A lone phenylalanine, on a strand flanked by charged side chains, marks this site on a bacterial SDR family NAD(P)-dependent oxidoreductase. The binder is a nanobody, numbered sequentially along its chain, as is the target. Nothing here has been assayed: all structures and effects on binding are a model's predictions.

Target sequence: MRFEGKLALVTGGRSGIGKAVADRLRDEGARVFTAQRGDDLDHESISADLADPDAPAQVVSRVIEAGGRLDVLVNNAGVCGRPASRR

Starting nanobody: QVQLVESGGGLVRTGGSLRLSCAASGSVLSKHLVKWYRQAPGLQREWIATITRRGKTSYASSVEGRFTGSRENEETVYLYLNNLEPEDTAVYYCEVFVKSDFRDYWGQGTQVTVSS

Backbone model:
């Protein structure tokens, strides 16, 4: 599998585009964590308020504590909150 | 206080099968993701399986296709071990992180020994 033996973190991975990415990475052999506020019933997850400036480092530390590595980071959570860019 | 109890380990020959159980009182297992780990003598504890609240499963590559996790009732989670090999010899643990307590809970472990 393309991601066999890899560990991935998907921010905002419990729903929407993030979930599709998290599900695809898992299907390709990765151990996948998601990070967001609230429960992720379909993935290993870390509950975090990503508006907190300390949360990204804390989330990464908890992933490394649980899995011993972090190979892939998909930062999805901030994309949905941005204004549309100028064309 | 949450208590997890693993059971079902034992001595089995190569190619054999075992069913491990992780039990807890109350609704702890139905409300939380459950992970399985194992630890061989002198090695670090190794994650081997995750069973989510909705029953989705993920496996370490070393056990994928041979081990199957299952939620069969509200108080018990199973790990079916098939085609066992001597390298599978270890103490097997289930683990739950309980959000309301902000704590990891582990069972005492159940020994699996696979002879050639």
């Amino acid at each position: 599998m393309r991601f066999e033996g890899k560990l991935a973190l998907v921010t905002g991975g419990r729903s929407g585009i993030g979930k599709a990415v998290a599900d695809r990475l898992r299907d390709e052999g990765a151990r996948v964590f998601t990070a967001q506020r609230g429960d992720d019933l379909d993935h290993e997850s870390i509950s975090a308020d990503l508006a907190d400036p300390d949360a990204p480092a804390q989330v990464v530390s908890r992933v490394i504590e649980a899995g011993g590595r972090l190979d892939v980071l998909v930062n999805n959570a901030g994309v949905c909150g941005r204004p549309a860019s100028r064309r | 206080q949450v208590q997890l109890v693993e059971s079902g380990g034992g001595l089995v020959r190569t190619g054999g099968s075992l069913r491990l159980s992780c039990a807890a009182s109350g609704s702890v297992l139905s409300k939380h993701l459950v992970k399985w780990y194992r630890q061989a003598p002198g090695l670090q504890r190794e994650w081997i399986a995750t069973i989510t609240r909705r029953g989705k499963t993920s496996y370490a590559s070393s056990v994928e296709g041979r081990f199957t996790g299952s939620r069969e009732n509200e108080e018990t989670v199973y790990l079916y071990l098939n085609n066992l090999e001597p390298e599978d010899t270890a103490v097997y643990y289930c683990e739950v992180f309980v959000k309301s307590d902000f704590r990891d809970y582990w069972g005492q472990g159940t020994q699996v020994t696979v002879s050639s």

Each trial mutates the parent, the best design so far, and is compared with it. Mutated residues always belong to the binder.

Trial 1. Leu33, in CDR1, rests against the target's Glu44. Does lysine in place of Leu33 make the nanobody a weaker binder?

Prediction: Yes, weaker. The model finds no reliable way to dock the variant. Lysine could in principle pair with glutamate, but leucine's compact hydrophobic surface may matter more here.

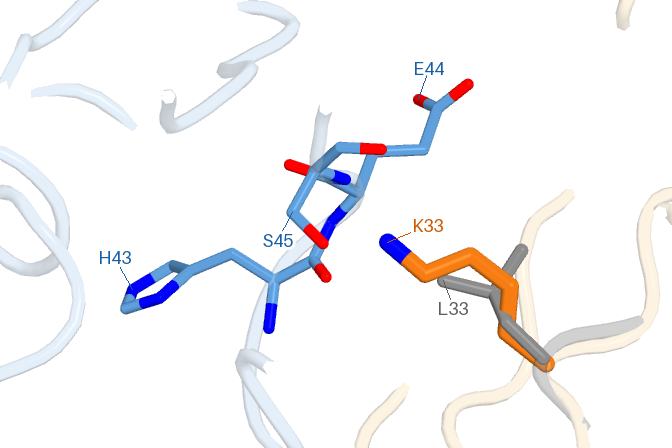
Lysine in place of Leu33, overlaid on the parent's pose near target His43, Glu44 and Ser45, with the old side chain gray, the new one orange and target residues blue. Each close-up shows one of several predicted models, with close polar atoms joined by dashes; the text follows the consensus of the predictions, so the two can differ.

Trial 2. Thr52, in CDR2, hydrogen-bonds to the backbone of target Leu41 and touches Asp42 and His43. I'm curious: does asparagine in place of Thr52 hold the target more firmly than the parent does?

Prediction: No, less firmly. No convincing pose emerges. Asparagine can also hydrogen-bond, but its longer reach may fit poorly against this loop.

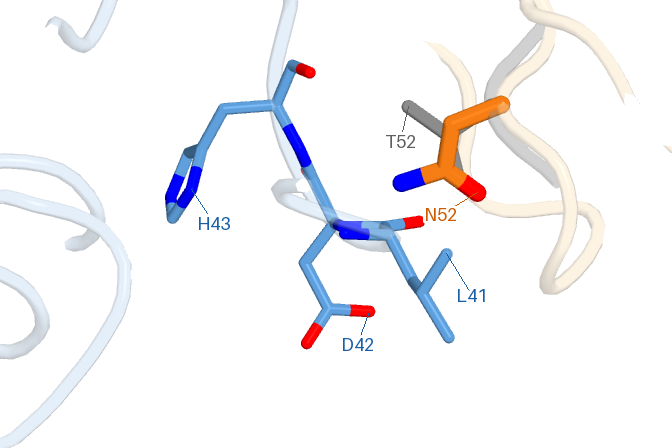
Asparagine in place of Thr52, overlaid on the parent's pose beside target Leu41, Asp42 and His43.

Trial 3. Besides Thr52 on that loop, CDR2 carries Ser58, which grazes target Arg26. What consequence do serine in place of Thr52 and threonine in place of Ser58 have for binding?

Prediction: Binding becomes weaker. The docking is uncertain. One position loses a methyl group and the other gains one, and either could be responsible.

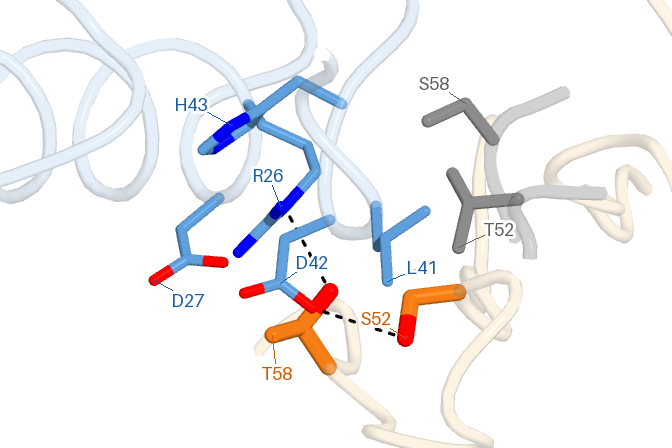
Serine in place of Thr52 and threonine in place of Ser58, with target Arg26, Asp27 and Leu41 to His43.

Trial 4. Lys35, in CDR1, forms a salt bridge with target Glu44 but lies near the like charge of target Arg31. Would ordering glutamate in place of Lys35 give me a better binder?

Prediction: No, a worse binder. It has no dependable pose. Reversing the charge probably just trades repulsion from Arg31 for repulsion from Glu44.

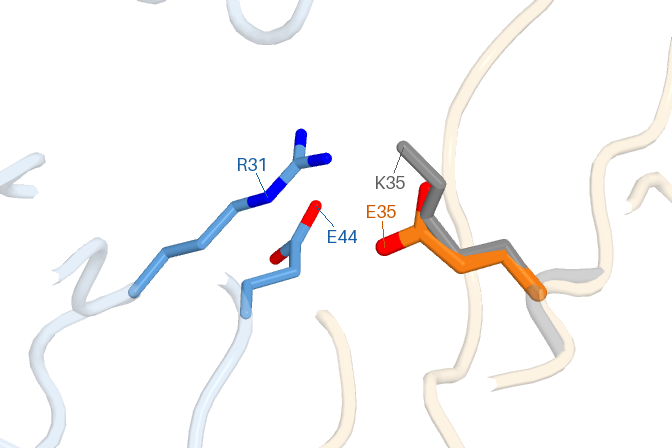
Glutamate in place of Lys35, overlaid on the parent's pose near target Arg31 and Glu44.

Trial 5. In CDR2, Arg54 lies against target Leu41 and Asp42, making a backbone hydrogen bond with the first and a salt bridge with the second. Lys56 also touches Asp42. Do tryptophan in place of Arg54 and tyrosine in place of Lys56 weaken binding?

Prediction: Yes, they weaken it. The model cannot place the variant with confidence. Losing two positive charges beside an acidic loop is a plausible cause, though their shares cannot be separated.

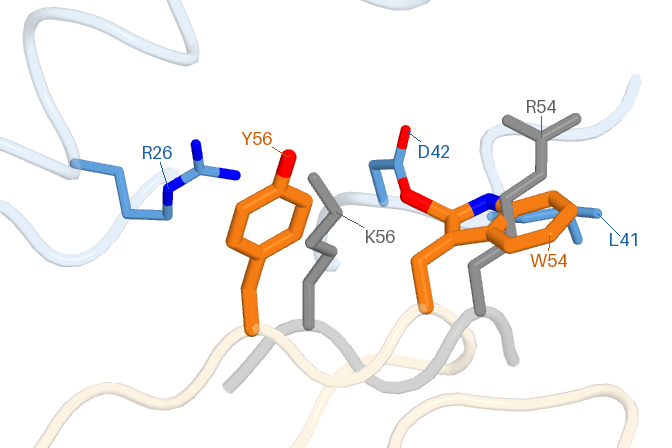
Tryptophan in place of Arg54 and tyrosine in place of Lys56, with target Arg26, Leu41 and Asp42.

Trial 6. While Arg54 pairs with target Asp42, Lys99 in CDR3 pairs with target Asp39. With tryptophan in place of Arg54 and histidine in place of Lys99, is the target held more firmly?

Prediction: No, less firmly. Again no pose is trustworthy. Tryptophan is uncharged and histidine mostly so, which likely forfeits both salt bridges.

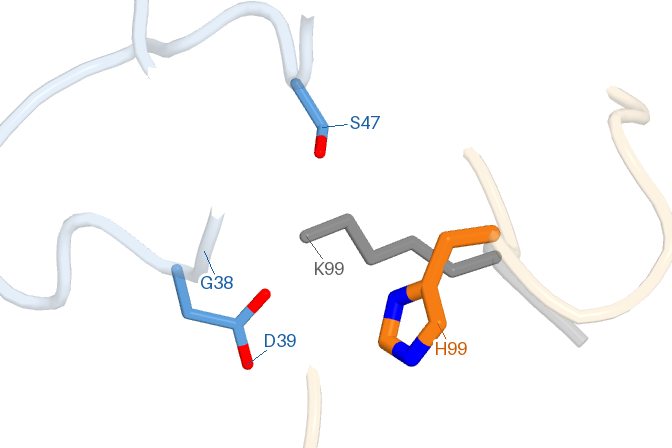
Histidine in place of Lys99, overlaid on the parent's pose near target Gly38, Asp39 and Ser47.

Trial 7. Lys35 sits between the target's Glu44, which attracts it, and Arg31, which repels it. What does phenylalanine in place of Lys35 do to binding?

Prediction: Binding becomes much stronger, and this variant becomes the parent. The ring packs against Glu44 and the pose shifts. Binder Leu33 moves from Glu44 to Asp42 and His43, framework Trp47 moves from Arg31 to Glu4, and Thr52 loses its bond to Leu41. Between opposite charges, a neutral ring seems to fit better than either lysine or glutamate.

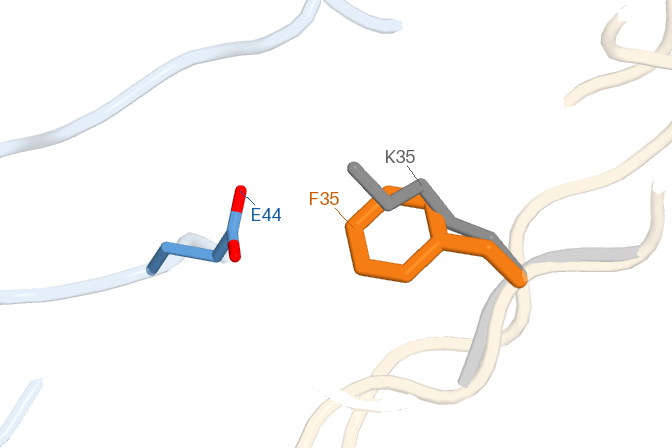
Phenylalanine in place of Lys35 beside target Glu44, with the old binder overlaid on the new pose.

Trial 8. In the shifted pose, Arg54 still lies against target Leu41 and Asp42. Would isoleucine in place of Arg54 give me a better binder?

Prediction: No, a far worse one. A credible pose is lost. A short, branched hydrophobic residue probably cannot match arginine's reach or its attraction to the acidic loop.

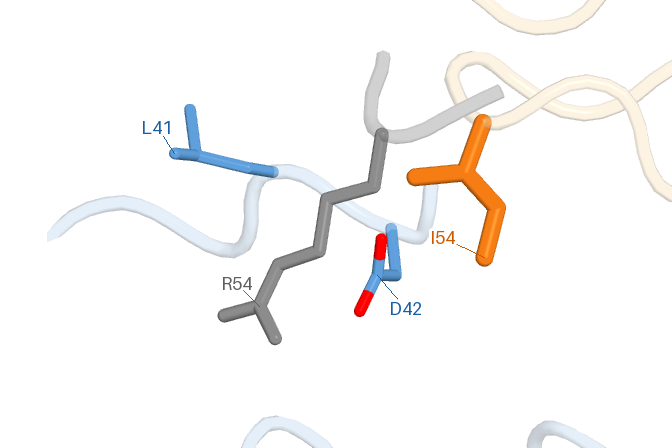
Isoleucine in place of Arg54, with target Leu41 and Asp42.

Trial 9. Next to Arg54 on the same loop, Arg53 forms a salt bridge with target Asp39, and both packs against Leu41 and bonds to its backbone. Do leucine in place of Arg53 and leucine in place of Arg54 make a weaker binder?

Prediction: Yes, far weaker. The variant fails to dock convincingly. Leucines might cover Leu41 but cannot pair with the aspartates. The contribution of Arg53 alone remains untested.

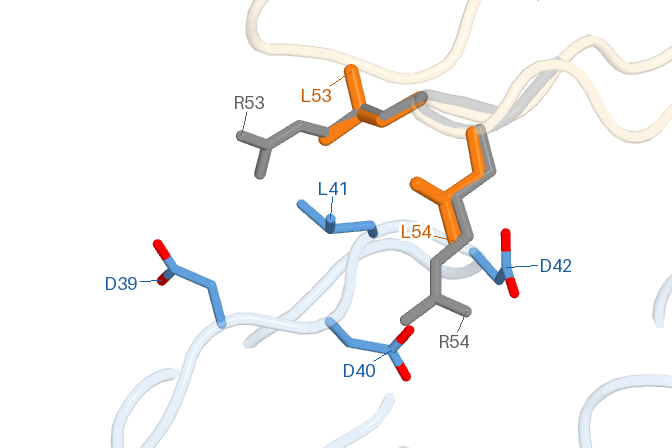
Leucines in place of Arg53 and Arg54, with target Asp39 to Asp42.

Trial 10. Arg54 brings a positive charge to its contact with target Leu41 and Asp42. I'd appreciate your insight: does lysine in place of Arg54 hold the target more firmly?

Prediction: No, far less firmly. The pose is unreliable even with the charge kept. Taken with the other replacements, this suggests that arginine's broad, flat guanidinium group matters.

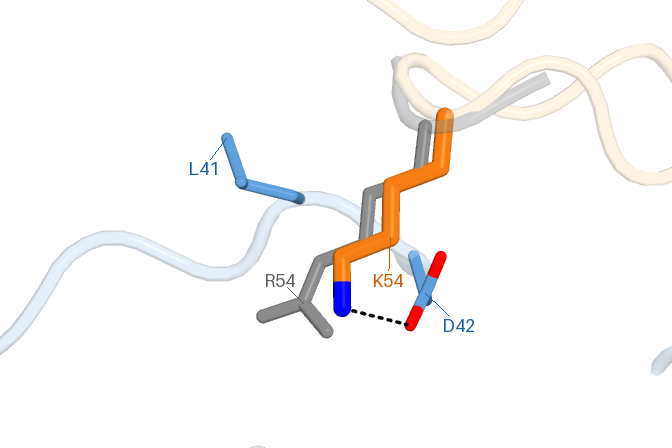
Lysine in place of Arg54, with target Leu41 and Asp42.

Trial 11. Ser58 now hydrogen-bonds to target Arg26 and Asp27 and leans on Arg26. What consequence does threonine in place of Ser58 have?

Prediction: Binding becomes much weaker. Threonine touches and bonds to Asp27 only, and binder Lys56 comes near the like charge of Arg26. Thr52 and Arg54 lose contacts with target Asp42, as does Phe97 with Glu44. In this parent, the extra methyl seems to nudge CDR2 out of position.

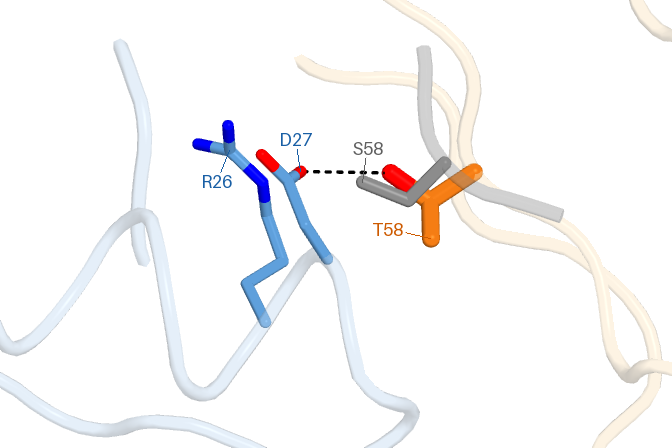
Threonine in place of Ser58, with target Arg26 and Asp27.

Trial 12. Thr50, in CDR2, only brushes target Arg26. Would ordering isoleucine in place of Thr50 give me a better binder?

Prediction: No, a far worse one. No pose is well supported. So faint a contact does not explain the loss, though the added bulk might disturb the binder's own packing.

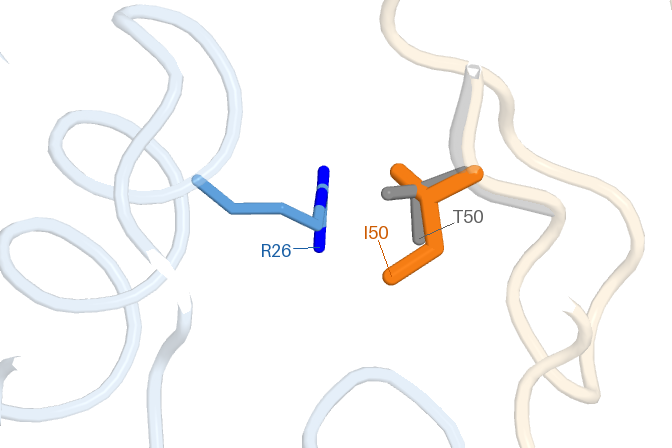
Isoleucine in place of Thr50, overlaid on the parent's pose near target Arg26.

Trial 13. Asp104, in CDR3, forms a salt bridge with target Arg31 but sits near the like charge of Glu44. Does asparagine in place of Asp104 weaken binding?

Prediction: No, it strengthens it, and the mutation is carried forward. Asparagine only skims Arg31 and Ala66. Arg31 now packs against binder Phe35, hydrogen-bonds with Tyr37 and pairs with Glu95, while Phe97 leaves Glu44. Removing the charge probably relieves repulsion and frees Arg31 for other partners.

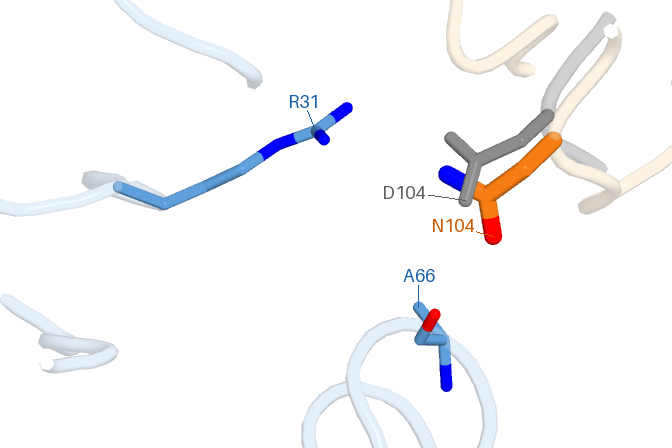
Asparagine in place of Asp104, with target Arg31 and Ala66.

Trial 14. Phe97, in CDR3, packs against target Phe33 and Ala66. Does tryptophan in place of Phe97 leave the target more firmly bound?

Prediction: No, less firmly. Tryptophan keeps both contacts and adds Glu44, so the contacts alone do not account for the decline.

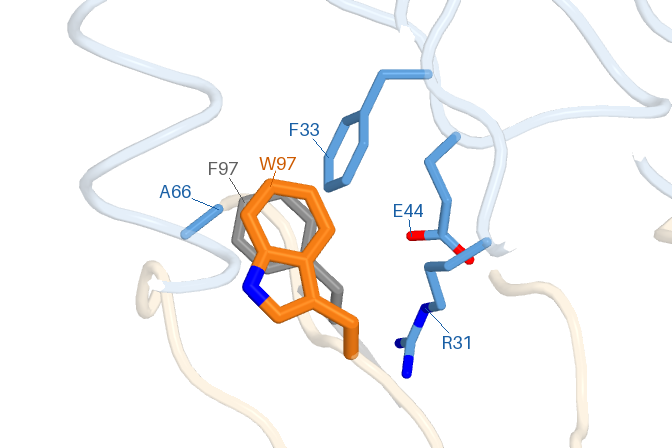
Tryptophan in place of Phe97, with target Arg31, Phe33, Glu44 and Ala66.

Trial 15. Ser58 bonds to target Arg26 and Asp27, and Phe97 covers Phe33 and Ala66. What follows from combining threonine in place of Ser58 with tryptophan in place of Phe97?

Prediction: Binding becomes stronger, and both mutations join the parent. Trp97 spans target Phe33, Glu44, Ile46 and Ala66, while Thr58 rests on Asp27. Binder Lys56 packs against Arg26 and pairs with Asp27, and Ser61 bonds to Glu4, although Leu33 and Thr52 let go of Asp42. Each mutation lost alone, threonine in an earlier parent, so together they may allow a seating that neither reached separately.

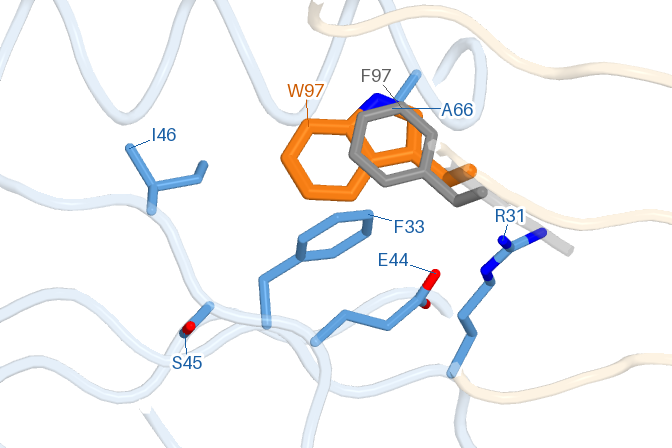
Tryptophan in place of Phe97, with target Arg31, Phe33, Glu44 to Ile46 and Ala66.

Trial 16. Asn104 now touches target Ala66 and hydrogen-bonds to its backbone. Would leucine in place of Asn104 give me a better binder?

Prediction: No, a worse binder. Leucine still touches Ala66 but cannot make that bond, and binder Lys99 loses its bond to target Ser45. The position appears to suit a side chain that is polar yet neutral.

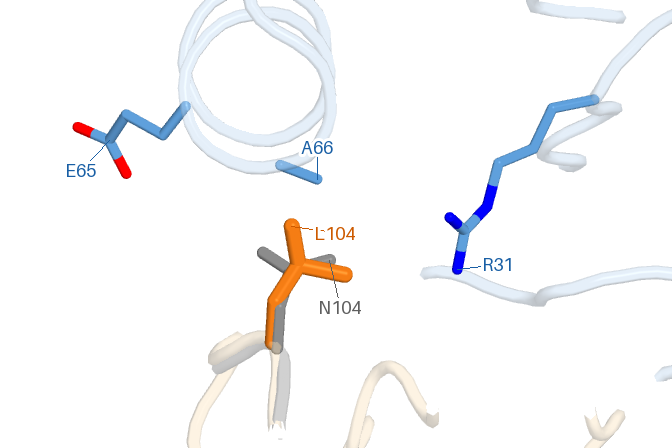
Leucine in place of Asn104, with target Arg31, Glu65 and Ala66.

Trial 17. Phe102, in CDR3, lies against target Arg62. Does leucine in place of Phe102 make a weaker binder?

Prediction: No, binding is about the same, and the parent keeps phenylalanine. Leucine also packs against Arg62, suggesting that this contact does not require a ring.

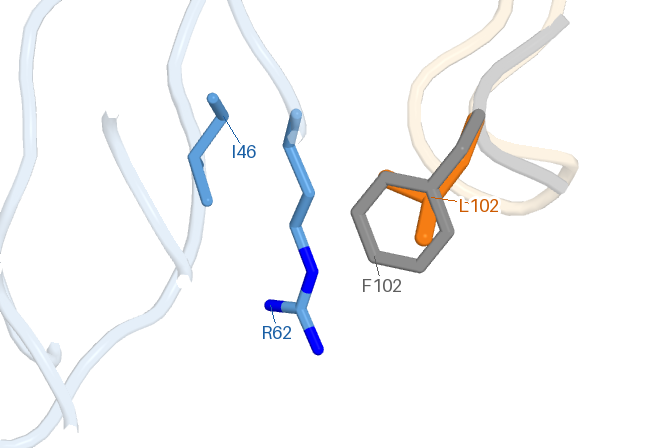
Leucine in place of Phe102, with target Ile46 and Arg62.

Trial 18. Thr52 now rests on target Arg26, and Phe102 on Arg62. I'm curious whether serine in place of Thr52 and tryptophan in place of Phe102 hold the target more firmly.

Prediction: No, far less firmly. Serine makes no lasting contact, tryptophan reaches Ile46 as well as Arg62, and binder Lys99 loses its bond to Ser45. Lost packing at one position or excess bulk at the other could be the cause.

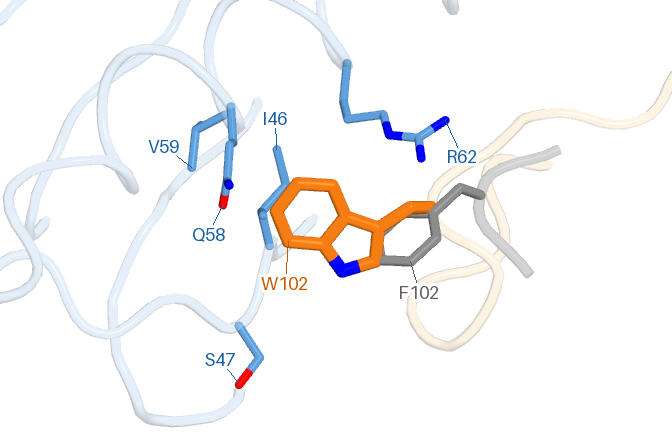
Tryptophan in place of Phe102, with target Ile46, Ser47, Gln58, Val59 and Arg62.

Trial 19. Thr52 packs its small side chain against target Arg26. What consequence does tryptophan in place of Thr52 have?

Prediction: Binding becomes much weaker. The model settles on no clear pose, probably because the large ring does not fit between CDR2 and the target.

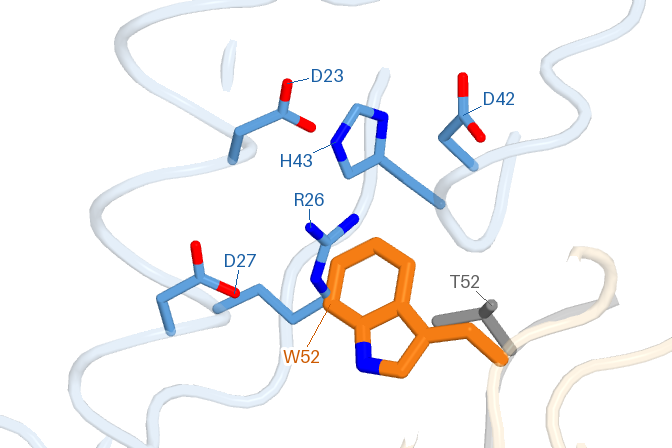
Tryptophan in place of Thr52, overlaid on the parent's pose near target Asp23, Arg26, Asp27, Asp42 and His43.

The best design overall comes from trial 15 and carries Phe35, Thr58, Trp97 and Asn104. It is predicted to bind far better than the starting nanobody, and its interface is modelled with confidence.

Final nanobody: QVQLVESGGGLVRTGGSLRLSCAASGSVLSKHLVFWYRQAPGLQREWIATITRRGKTTYASSVEGRFTGSRENEETVYLYLNNLEPEDTAVYYCEVWVKSDFRNYWGQGTQVTVSS

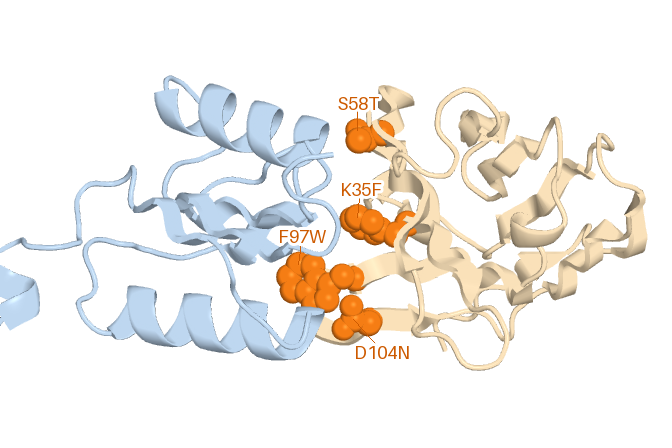
The final complex, with the target pale blue, the binder pale orange and the side chains that differ from the start as orange spheres.

At the centre of this site, the predictions favor neutral side chains facing the target's opposed Arg31 and Glu44. Binder Phe35 covers both, with Leu33 beside it, while Tyr37 and Glu95 engage Arg31. Asn104 bonds to the backbone of target Ala66. Trp97 covers the patch around target Phe33 and Ile46, but is favored only alongside Thr58. Against target Arg62, phenylalanine or leucine serves at position 102.

At the target's acidic loop, the predictions favor positive charge: binder Arg53 and Lys99 for Asp39, and specifically arginine at position 54 for Leu41 and Asp42. Nearby, binder Lys56 pairs with target Asp27, and framework Trp47 and Ser61 meet Glu4.

The predictions argue against either charge at binder position 35, lysine at 33, aspartate or leucine at 104, and the tested replacements for Thr50, Thr52 and Arg54. They also caution against judging a mutation by added contacts alone, or apart from the other mutations it accompanies.